Designing a nanobody against a DUF1493 family protein from Duganella

The target is a DUF1493 family protein from an unclassified Duganella bacterium; the sequence shown may be one domain of it. The binder is a nanobody of 126 residues. Both chains are numbered sequentially from their first residue.

Target sequence: MKNYIWNELENFVRKEVGVFPAKILKRDTSLEDDLDVTGDDSDIFMEKFFGHFQVNVGDFDIDRYFSGEGGGLLGMLTKAILLKNAGKPNKIPLTLGMLEKAIVLKIWDTKQIESGI

Starting nanobody: QVQLVESGGGLVQAGGSLRLSCAASGNLGSLGNMGWYRQTPGSQRELVATIYTFNGKFAGNTNYVDSVKGRFTISGDNAKNTVYLQMSSLKPEDTAVYYCNLRQLTGPGLRPEDYWGQGTQVTVSS

A model of the two together, with the target as the first chain:
């Protein structure tokens, strides 16, 4: 079965990130960890994503998915303490499968998009 | 900043209709959404309907909570910077204070900024 939305998403990601042609993109591919979309690049990528696919921004919170702290020891220690106290992973990975879900839903609904992670 | 001026609301019998309006006094922003939330006594404010905003305009993509799909319609008028909620087939469970919201993702960090109206009471009697 042909997945039109996945094909359009894959083409968008390859164009905007500059992914090597031989790299295989999967639904569990992470923007930050696997594709090095970080810092200002994450802002630009997400803005273009919402615009290109006309996805309602909903409750999207970029700091939930991307590292927004400056470098340095103090920032790393503060983040480690907060995450340890919350019992949460270091961050929630934003995967291509989650982007695909957002396109299908036509809105960024954090609860639905993160369900089944 | 942006001010939201709401109008509409009131008392209506079940099965009736109401139209809410919300005008924004400023730019809608480069990226965001606009629409309505509602709050019933003893509950958190919940999403009702939104319309996507892009480059200062309503971009057409809409979203609804399941309980209002097919009964409520959200639309935007770019000339007036105004969003409308047409509410039809109203039920007693639609009784709530309805708040207009504009959410903008601003700055290089796409930080959310929310603007809220004062709220308008919608009461649906059986």

Every structure and every outcome below was computed by prediction, and none was measured in a laboratory.

The site on the target combines helix residues, chiefly Asp43, Met46, Glu47, Phe50, Gly51 and Ile62, with a loop running from Gln54 to Phe60. It offers greasy patches (Met46, Phe50, Val57, Ile62), acidic side chains (Asp43, Glu47, Asp59) and a polar Asn56. A second loop, around Glu69, lies at the edge.

In the starting model, all three of the nanobody's binding loops take part. Leu31 and Asn33 come from the first, Thr50, Tyr52 and Phe54 from the second, and Arg103, Leu105, Gly109 and Leu110 from the third. Asn61 and Asn63, in the framework, add contacts with the target's Gln54, Lys106 and Ile107. Each variant below was compared with the parent, meaning the best design so far.

1. The first variant made four changes to the binder: threonine 50 to serine, tyrosine 52 to threonine, arginine 103 to phenylalanine and arginine 111 to threonine. With all four in place, the binder was predicted to bind the target far worse, so the parent stayed. In the parent, Thr50 hydrogen-bonded to the target's Asn56, Tyr52 lay against Gln54, Val55 and Asn56, and Arg103 hydrogen-bonded to the backbone of Gly58. The variant's model settled on no reliable arrangement. Losing a large aromatic ring at 52 may have contributed, but the four changes can't be separated here.

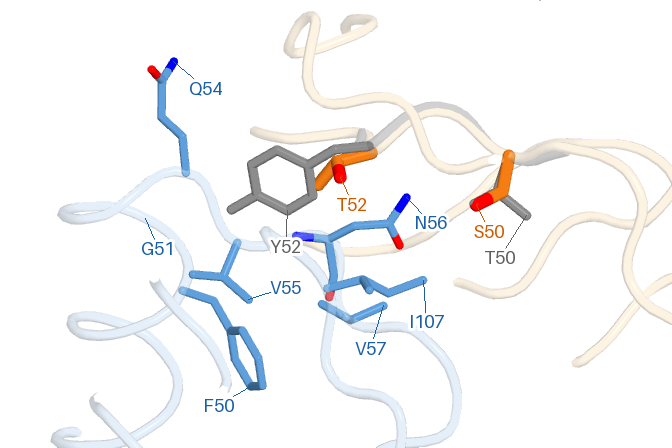
Tyrosine 52 to threonine and threonine 50 to serine, laid onto the parent's pose, with the old side chains gray, the new ones orange and target residues including Phe50, Gln54 and Asn56 blue. Throughout, dashed lines are the polar contacts of just the one model drawn; only those that persist from model to model count as bonds in the text.

2. The next variant paired asparagine 33 to serine with proline 108 to tryptophan. Introduced together, the two changes were predicted to impair binding severely, and the parent was kept. Asn33 had hydrogen-bonded to the target's Asn56 and rested against Val57, while Pro108 only grazed Asp43. The new model gave no dependable placement for either residue. Serine is shorter than asparagine and may not have reached as well, though the bulky tryptophan could equally have been at fault.

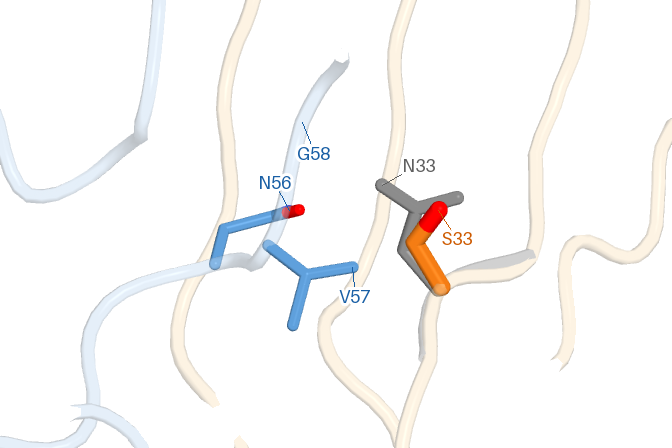
Asparagine 33 to serine, laid onto the parent's pose, near the target's Asn56, Val57 and Gly58.

3. Four changes came together here: glycine 29 to serine, phenylalanine 54 to lysine, proline 112 to glycine and aspartate 114 to asparagine. A binder taking them on was expected to have its engagement with the target greatly weakened, and the parent remained in place. Only Phe54 had a steady contact in the parent, against the target's Gly51. The variant's pose was too uncertain to show what replaced it. Swapping a greasy ring for a charged lysine is a plausible cause, but the other three changes can't be ruled out.

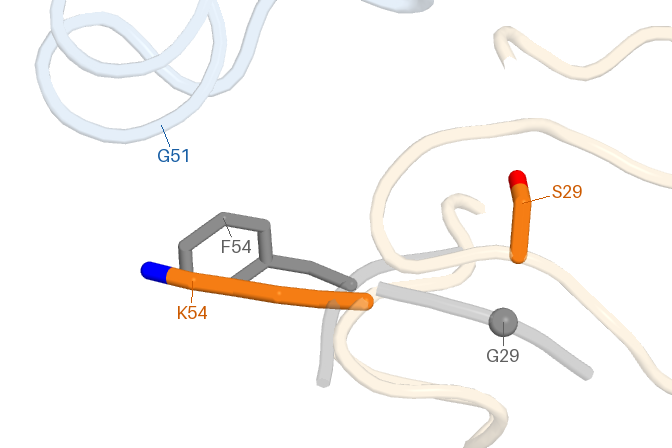
Phenylalanine 54 to lysine and glycine 29 to serine, with the target's Gly51.

4. This variant made a single change, glycine 32 to phenylalanine. Applied to the parent, it yielded what was predicted to be a much looser binder, and it was not carried forward. Gly32 sits in the first binding loop, where it made only slight contact with the target's Val57. The model with phenylalanine had no trustworthy pose. Glycine has no side chain, so a likely explanation is that the large ring did not fit in so close a space.

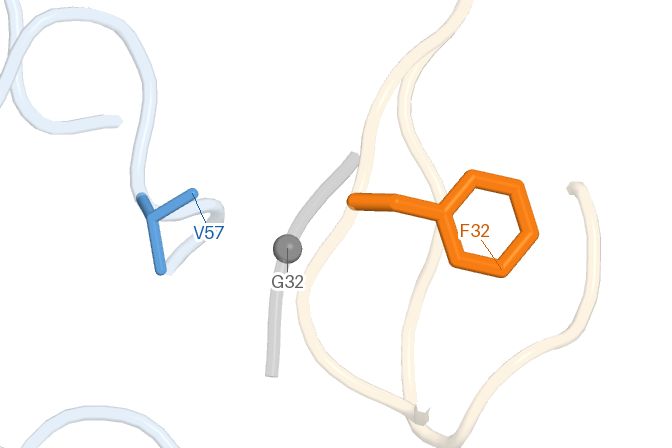
Glycine 32 to phenylalanine, beside the target's Val57.

5. Tyrosine 52 to histidine was tested alone. Predicted binding under this change was severely impaired, and the parent stood. Tyr52, in the second binding loop, hydrogen-bonded to the backbone of the target's Phe50 and packed along Gln54, Val55 and Asn56. With histidine, the model could not place the binder with any certainty. Histidine's ring is smaller and more polar than tyrosine's, which probably suited this broad contact less well.

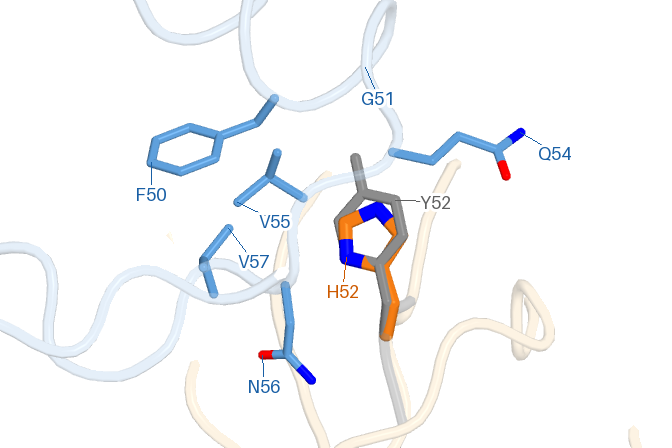
Tyrosine 52 to histidine, with the target's Phe50, Gln54, Val55 and Asn56 among the residues drawn.

6. Two loops were altered at once, by glycine 32 to glutamate and leucine 105 to tyrosine. With both changes made, the binder was predicted to bind far worse, leaving the parent unchanged. Gly32 had lightly touched the target's Val57, and Leu105 had packed against that same valine from the third binding loop. No firm pose emerged for the variant. A charged side chain and a bulkier, more polar one both look poorly matched to a greasy valine, but the pair can't be untangled.

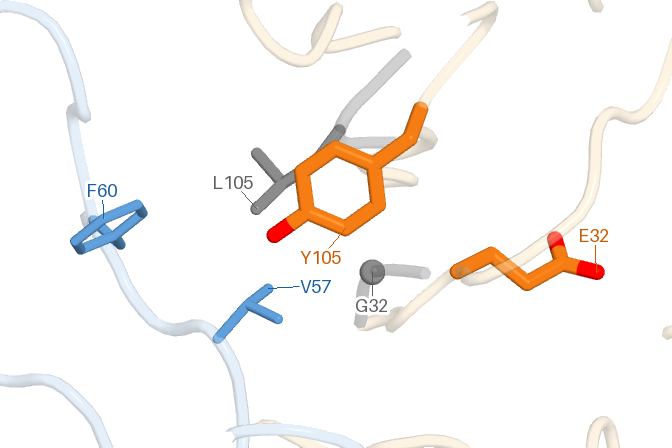
Leucine 105 to tyrosine and glycine 32 to glutamate, laid onto the parent's pose, near the target's Val57 and Phe60.

7. Leucine 105 to phenylalanine was then made by itself. Introduced into the parent, it was predicted to impair binding severely, and the parent was retained. Leu105 had sat against the target's Val57, and the model with phenylalanine offered no reliable contacts to compare. Both side chains are greasy, so polarity does not explain the result. Size is the likelier reason, since phenylalanine is bulkier than leucine.

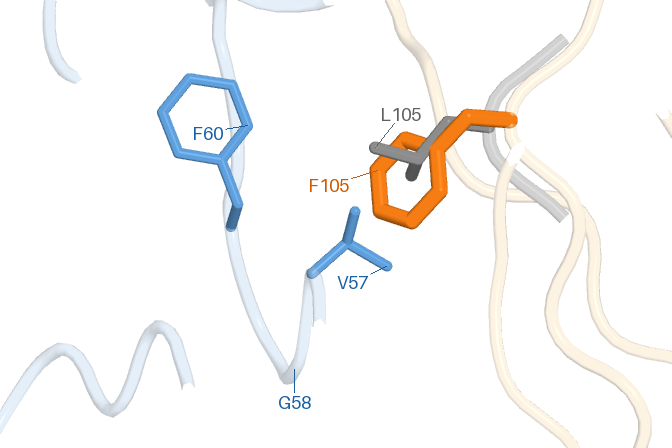
Leucine 105 to phenylalanine, with the target's Val57, Gly58 and Phe60.

8. Glycine 107 to proline, in the third binding loop, was the only change in this variant. A binder carrying it was expected to engage the target better, by a plain margin, and it became the new parent. Gly107 had no steady contact with the target, and Pro107 gained only a marginal one with Glu47. That touch hardly accounts for the gain. Proline is much less flexible than glycine, so a stiffer loop is a possible reason, though the contacts do not demonstrate it.

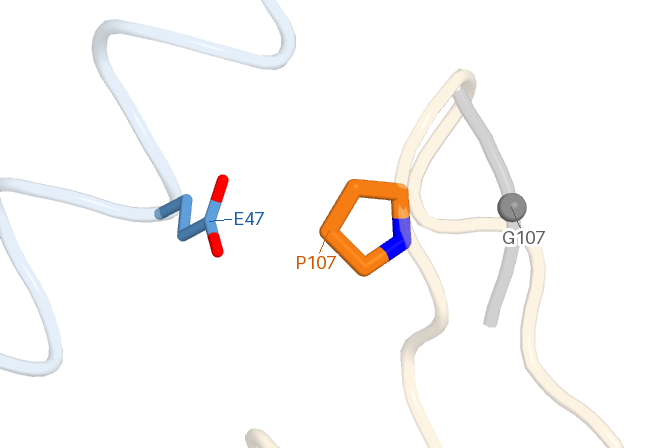
Glycine 107 to proline, near the target's Glu47.

9. Phenylalanine 54 to leucine was combined with leucine 110 to phenylalanine. Applied to the new parent, the pair yielded a binder predicted to be far looser, and neither change was kept. Phe54 had packed on the target's Gly51, while Leu110 had nestled among Asp43, Met46, Glu47 and Ile62. The variant's model was too unsure to read contacts from. Phenylalanine may be too large for the space leucine 110 occupied, but the loss of the ring at 54 could also have mattered.

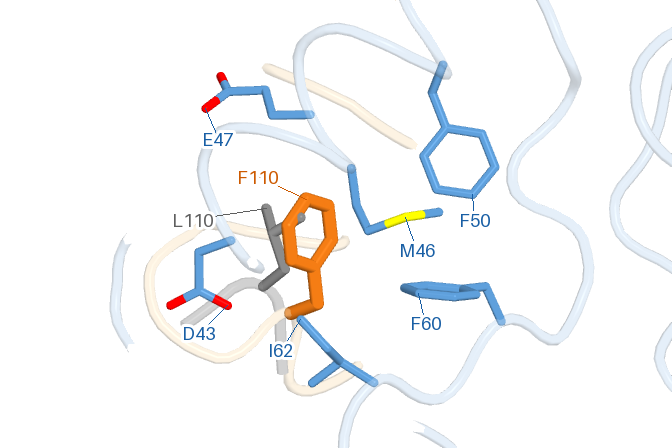
Leucine 110 to phenylalanine, among target residues including Asp43, Met46, Glu47 and Ile62.

10. Four changes were made together: asparagine 33 to tyrosine, threonine 50 to serine, leucine 105 to proline and glycine 109 to leucine. Predicted binding under this set was severely impaired, and the parent held. In the parent, Asn33 hydrogen-bonded to the target's Asn56 and to the backbone of Gly58, Thr50 also hydrogen-bonded to Asn56, Leu105 packed on Val57 and Phe60, and the backbone of Gly109 hydrogen-bonded to Asp43. No confident replacement for these contacts was modelled. With so many contact positions altered, no single cause can be picked out.

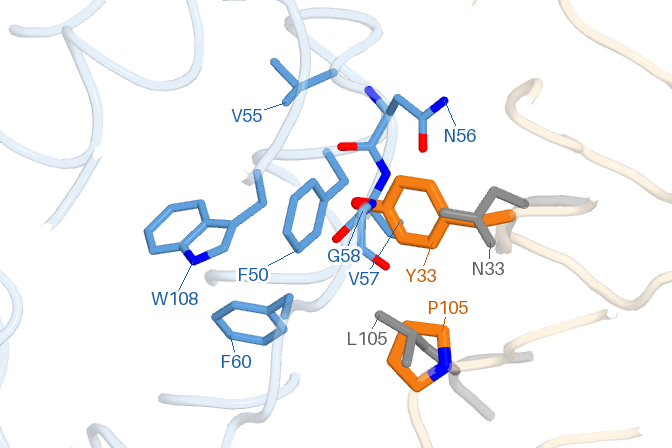
Asparagine 33 to tyrosine and leucine 105 to proline, laid onto the parent's pose, with target residues including Asn56, Val57, Gly58 and Phe60.

11. Asparagine 33 to histidine was made alone. With this change, the binder was predicted to bind the target far worse, and the parent was unchanged. Asn33 had joined the target's Asn56 and the backbone of Gly58 through hydrogen bonds while resting on Val57. The histidine model had no settled pose. Histidine can also form hydrogen bonds, so its different size and shape may be what failed to match asparagine's role.

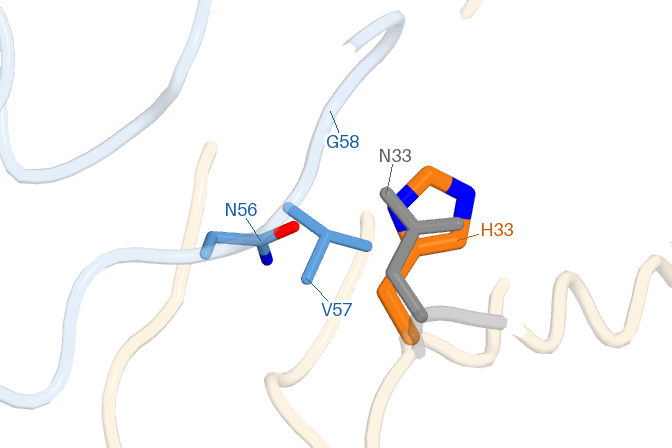
Asparagine 33 to histidine, with the target's Asn56, Val57 and Gly58.

12. Arginine 103 to phenylalanine was also tested alone. Introduced into the parent, it was predicted to impair binding severely, and it was dropped. Arg103 had hydrogen-bonded to the backbone of the target's Gly58 and Phe60 and lain against Asp59. Here the new contacts could be seen: Phe103 packed on Val57, Gly58 and Asp59, but the hydrogen bonds were gone. Phenylalanine's side chain cannot form them and carries no charge to complement Asp59, which probably outweighed the added greasy contact.

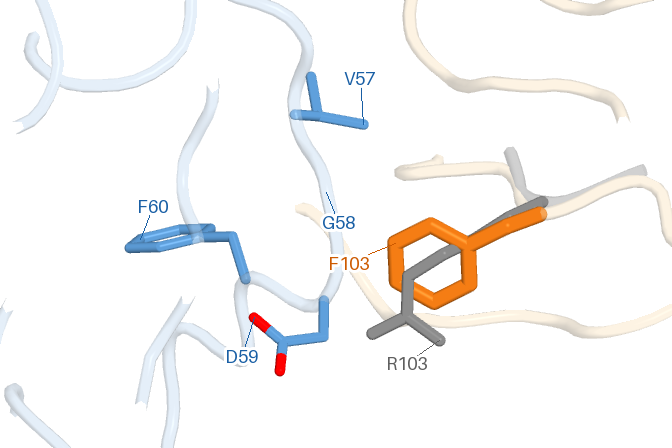
Arginine 103 to phenylalanine, near the target's Val57, Gly58, Asp59 and Phe60.

13. This variant joined glycine 32 to lysine with leucine 110 to valine. A binder taking on both was expected to have its hold on the target greatly weakened, and the parent was kept. Gly32 had only brushed the target's Val57, whereas Leu110 had packed on Asp43, Met46, Glu47 and Ile62. The model gave no dependable pose. Valine is smaller than leucine and may have filled the site less fully, yet the long, charged lysine is an equally possible culprit.

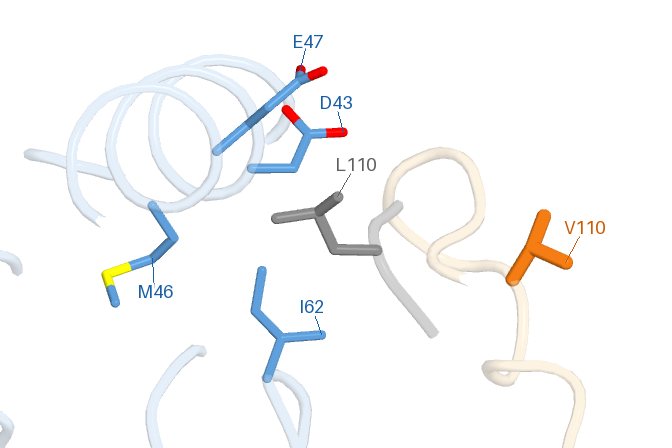
Leucine 110 to valine, laid onto the parent's pose, with the target's Asp43, Met46, Glu47 and Ile62.

14. Tyrosine 52 to threonine, earlier seen only in company, was now made on its own. Applied to the parent, it yielded a binder predicted to be much looser, and the parent stayed. Tyr52 still hydrogen-bonded to the backbone of the target's Phe50 and covered Gln54, Val55 and Asn56, while the threonine model had no certain pose. Threonine is small and has no ring, so it probably could not cover the same surface. This change alone was enough for a large predicted loss.

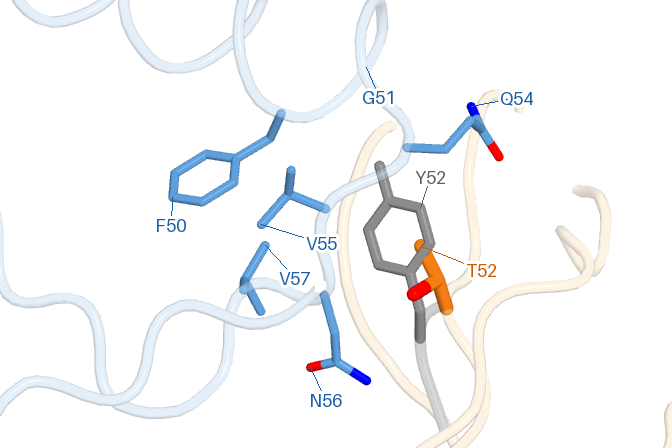
Tyrosine 52 to threonine, with target residues including Phe50, Gln54, Val55 and Asn56.

15. Four changes were combined: tyrosine 52 to phenylalanine, threonine 53 to isoleucine, phenylalanine 54 to tyrosine and glycine 109 to phenylalanine. Predicted binding was plainly improved, and the variant became the parent. Phe52 lost the hydrogen bond to the backbone of the target's Phe50 but packed on Phe50, Gln54, Val55, Asn56 and Val57. Tyr54 kept its place on Gly51, and Ile53 made no steady contact. Phe109 kept its backbone hydrogen bond to Asp43 and added packing on Asp43, Glu69 and Gly70. Thr50 lost its hydrogen bond to Asn56. The wider aromatic contact may explain the gain, though it can't be assigned to one change.

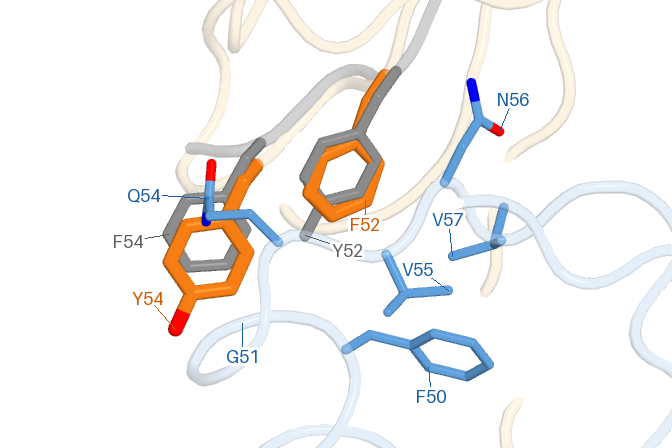
Tyrosine 52 to phenylalanine and phenylalanine 54 to tyrosine, with target residues including Phe50, Gly51, Asn56 and Val57.

16. Serine 30 to arginine was paired with proline 112 to alanine. With both made, the binder was predicted to bind better, again by a plain margin, and it took over as the parent. Ser30 had barely met the target's Glu47, whereas Arg30 formed a salt bridge with it. Position 112 had no steady contact before or after. Phe109 also reached Gly68, and the backbone of Leu110 gained a hydrogen bond to Asp43. The pairing of opposite charges at 30 is the likeliest reason, but the two changes were not tested apart.

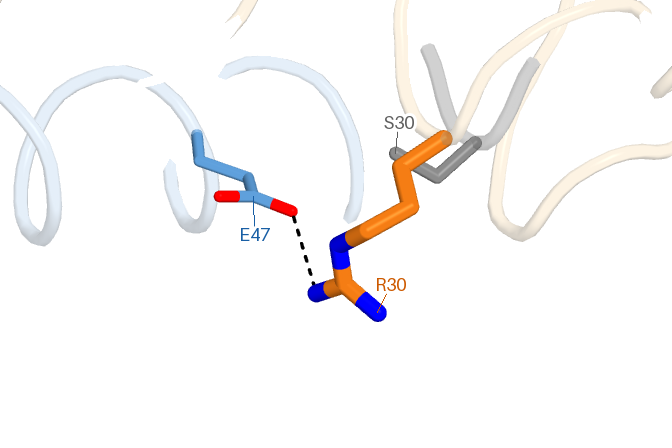
Serine 30 to arginine, facing the target's Glu47.

17. The last variant made four changes: asparagine 33 to glutamine, phenylalanine 52 to proline, proline 107 to leucine and leucine 110 to valine. Together they were predicted to impair binding severely, and the parent was retained. Asn33 had bonded to the target's Asn56 and the backbone of Gly58, Phe52 had spread from Phe50 to Val57, and Leu110 had packed on Asp43, Met46 and Ile62. Pro107 made only a faint contact with Asp43. No firm pose was found. Losing the ring at 52 is a likely contributor, but the set can't be divided.

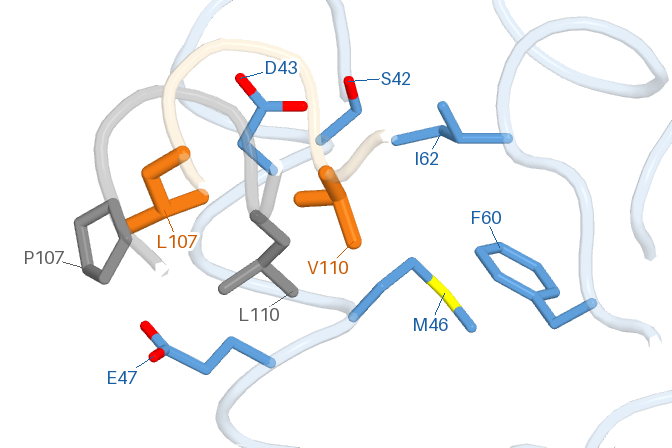
Leucine 110 to valine and proline 107 to leucine, with target residues including Asp43, Met46, Glu47 and Ile62.

The best design overall was therefore the variant carrying arginine 30 and alanine 112, on top of the earlier changes at 52, 53, 54, 107 and 109. It was predicted to bind far better than the starting nanobody, with a confident modelled interface.

Final nanobody: QVQLVESGGGLVQAGGSLRLSCAASGNLGRLGNMGWYRQTPGSQRELVATIFIYNGKFAGNTNYVDSVKGRFTISGDNAKNTVYLQMSSLKPEDTAVYYCNLRQLTPPFLRAEDYWGQGTQVTVSS

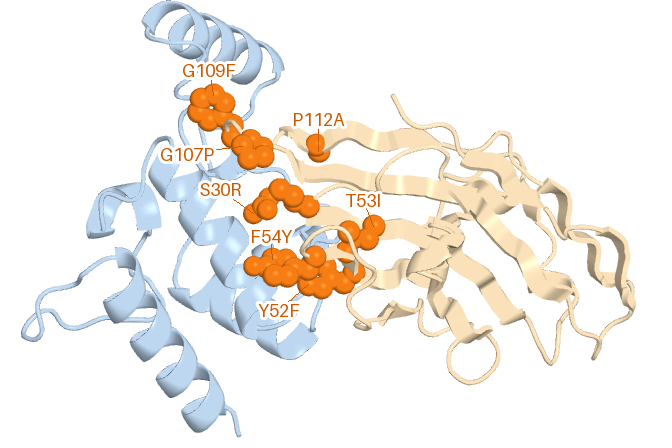
The whole final complex, with the target pale blue, the binder pale orange and the side chains that differ from the start shown as orange spheres.

What this target wants from a binder

The predictions favor a large aromatic side chain at binder position 52, lying across the target's Phe50 to Val57 stretch. Threonine and histidine each failed there alone, while phenylalanine appeared in an improved design. The tyrosine's hydrogen bond therefore seems dispensable, but its broad ring does not. At 54, an aromatic residue against Gly51 is the safer choice, though lysine and leucine were tried only alongside other changes.

Asparagine is favored at 33, where it bonds to Asn56 and the backbone of Gly58. Histidine alone was predicted to be much worse, and serine, tyrosine and glutamine fared no better in combinations. Arginine is favored at 103, where hydrogen bonds to the backbone of Gly58 and Phe60 seem worth more than extra greasy packing.

Leucine suits 105, against Val57; even phenylalanine was predicted to cost a great deal. Leucine also looks right at 110, beside Met46 and Ile62, although larger and smaller replacements were never tested alone. Glycine should stay at 32: phenylalanine alone was harmful, and the charged residues tried there came only in losing combinations.

The target's acidic edge offers further openings. Arginine at 30 can pair with Glu47, and phenylalanine at 109 can reach the loop around Glu69, though both arrived with other changes. Proline at 107 helped on its own, for reasons the contacts leave unclear. Asn61 and Asn63 kept their contacts throughout the improved designs but were never varied, so their importance remains untested.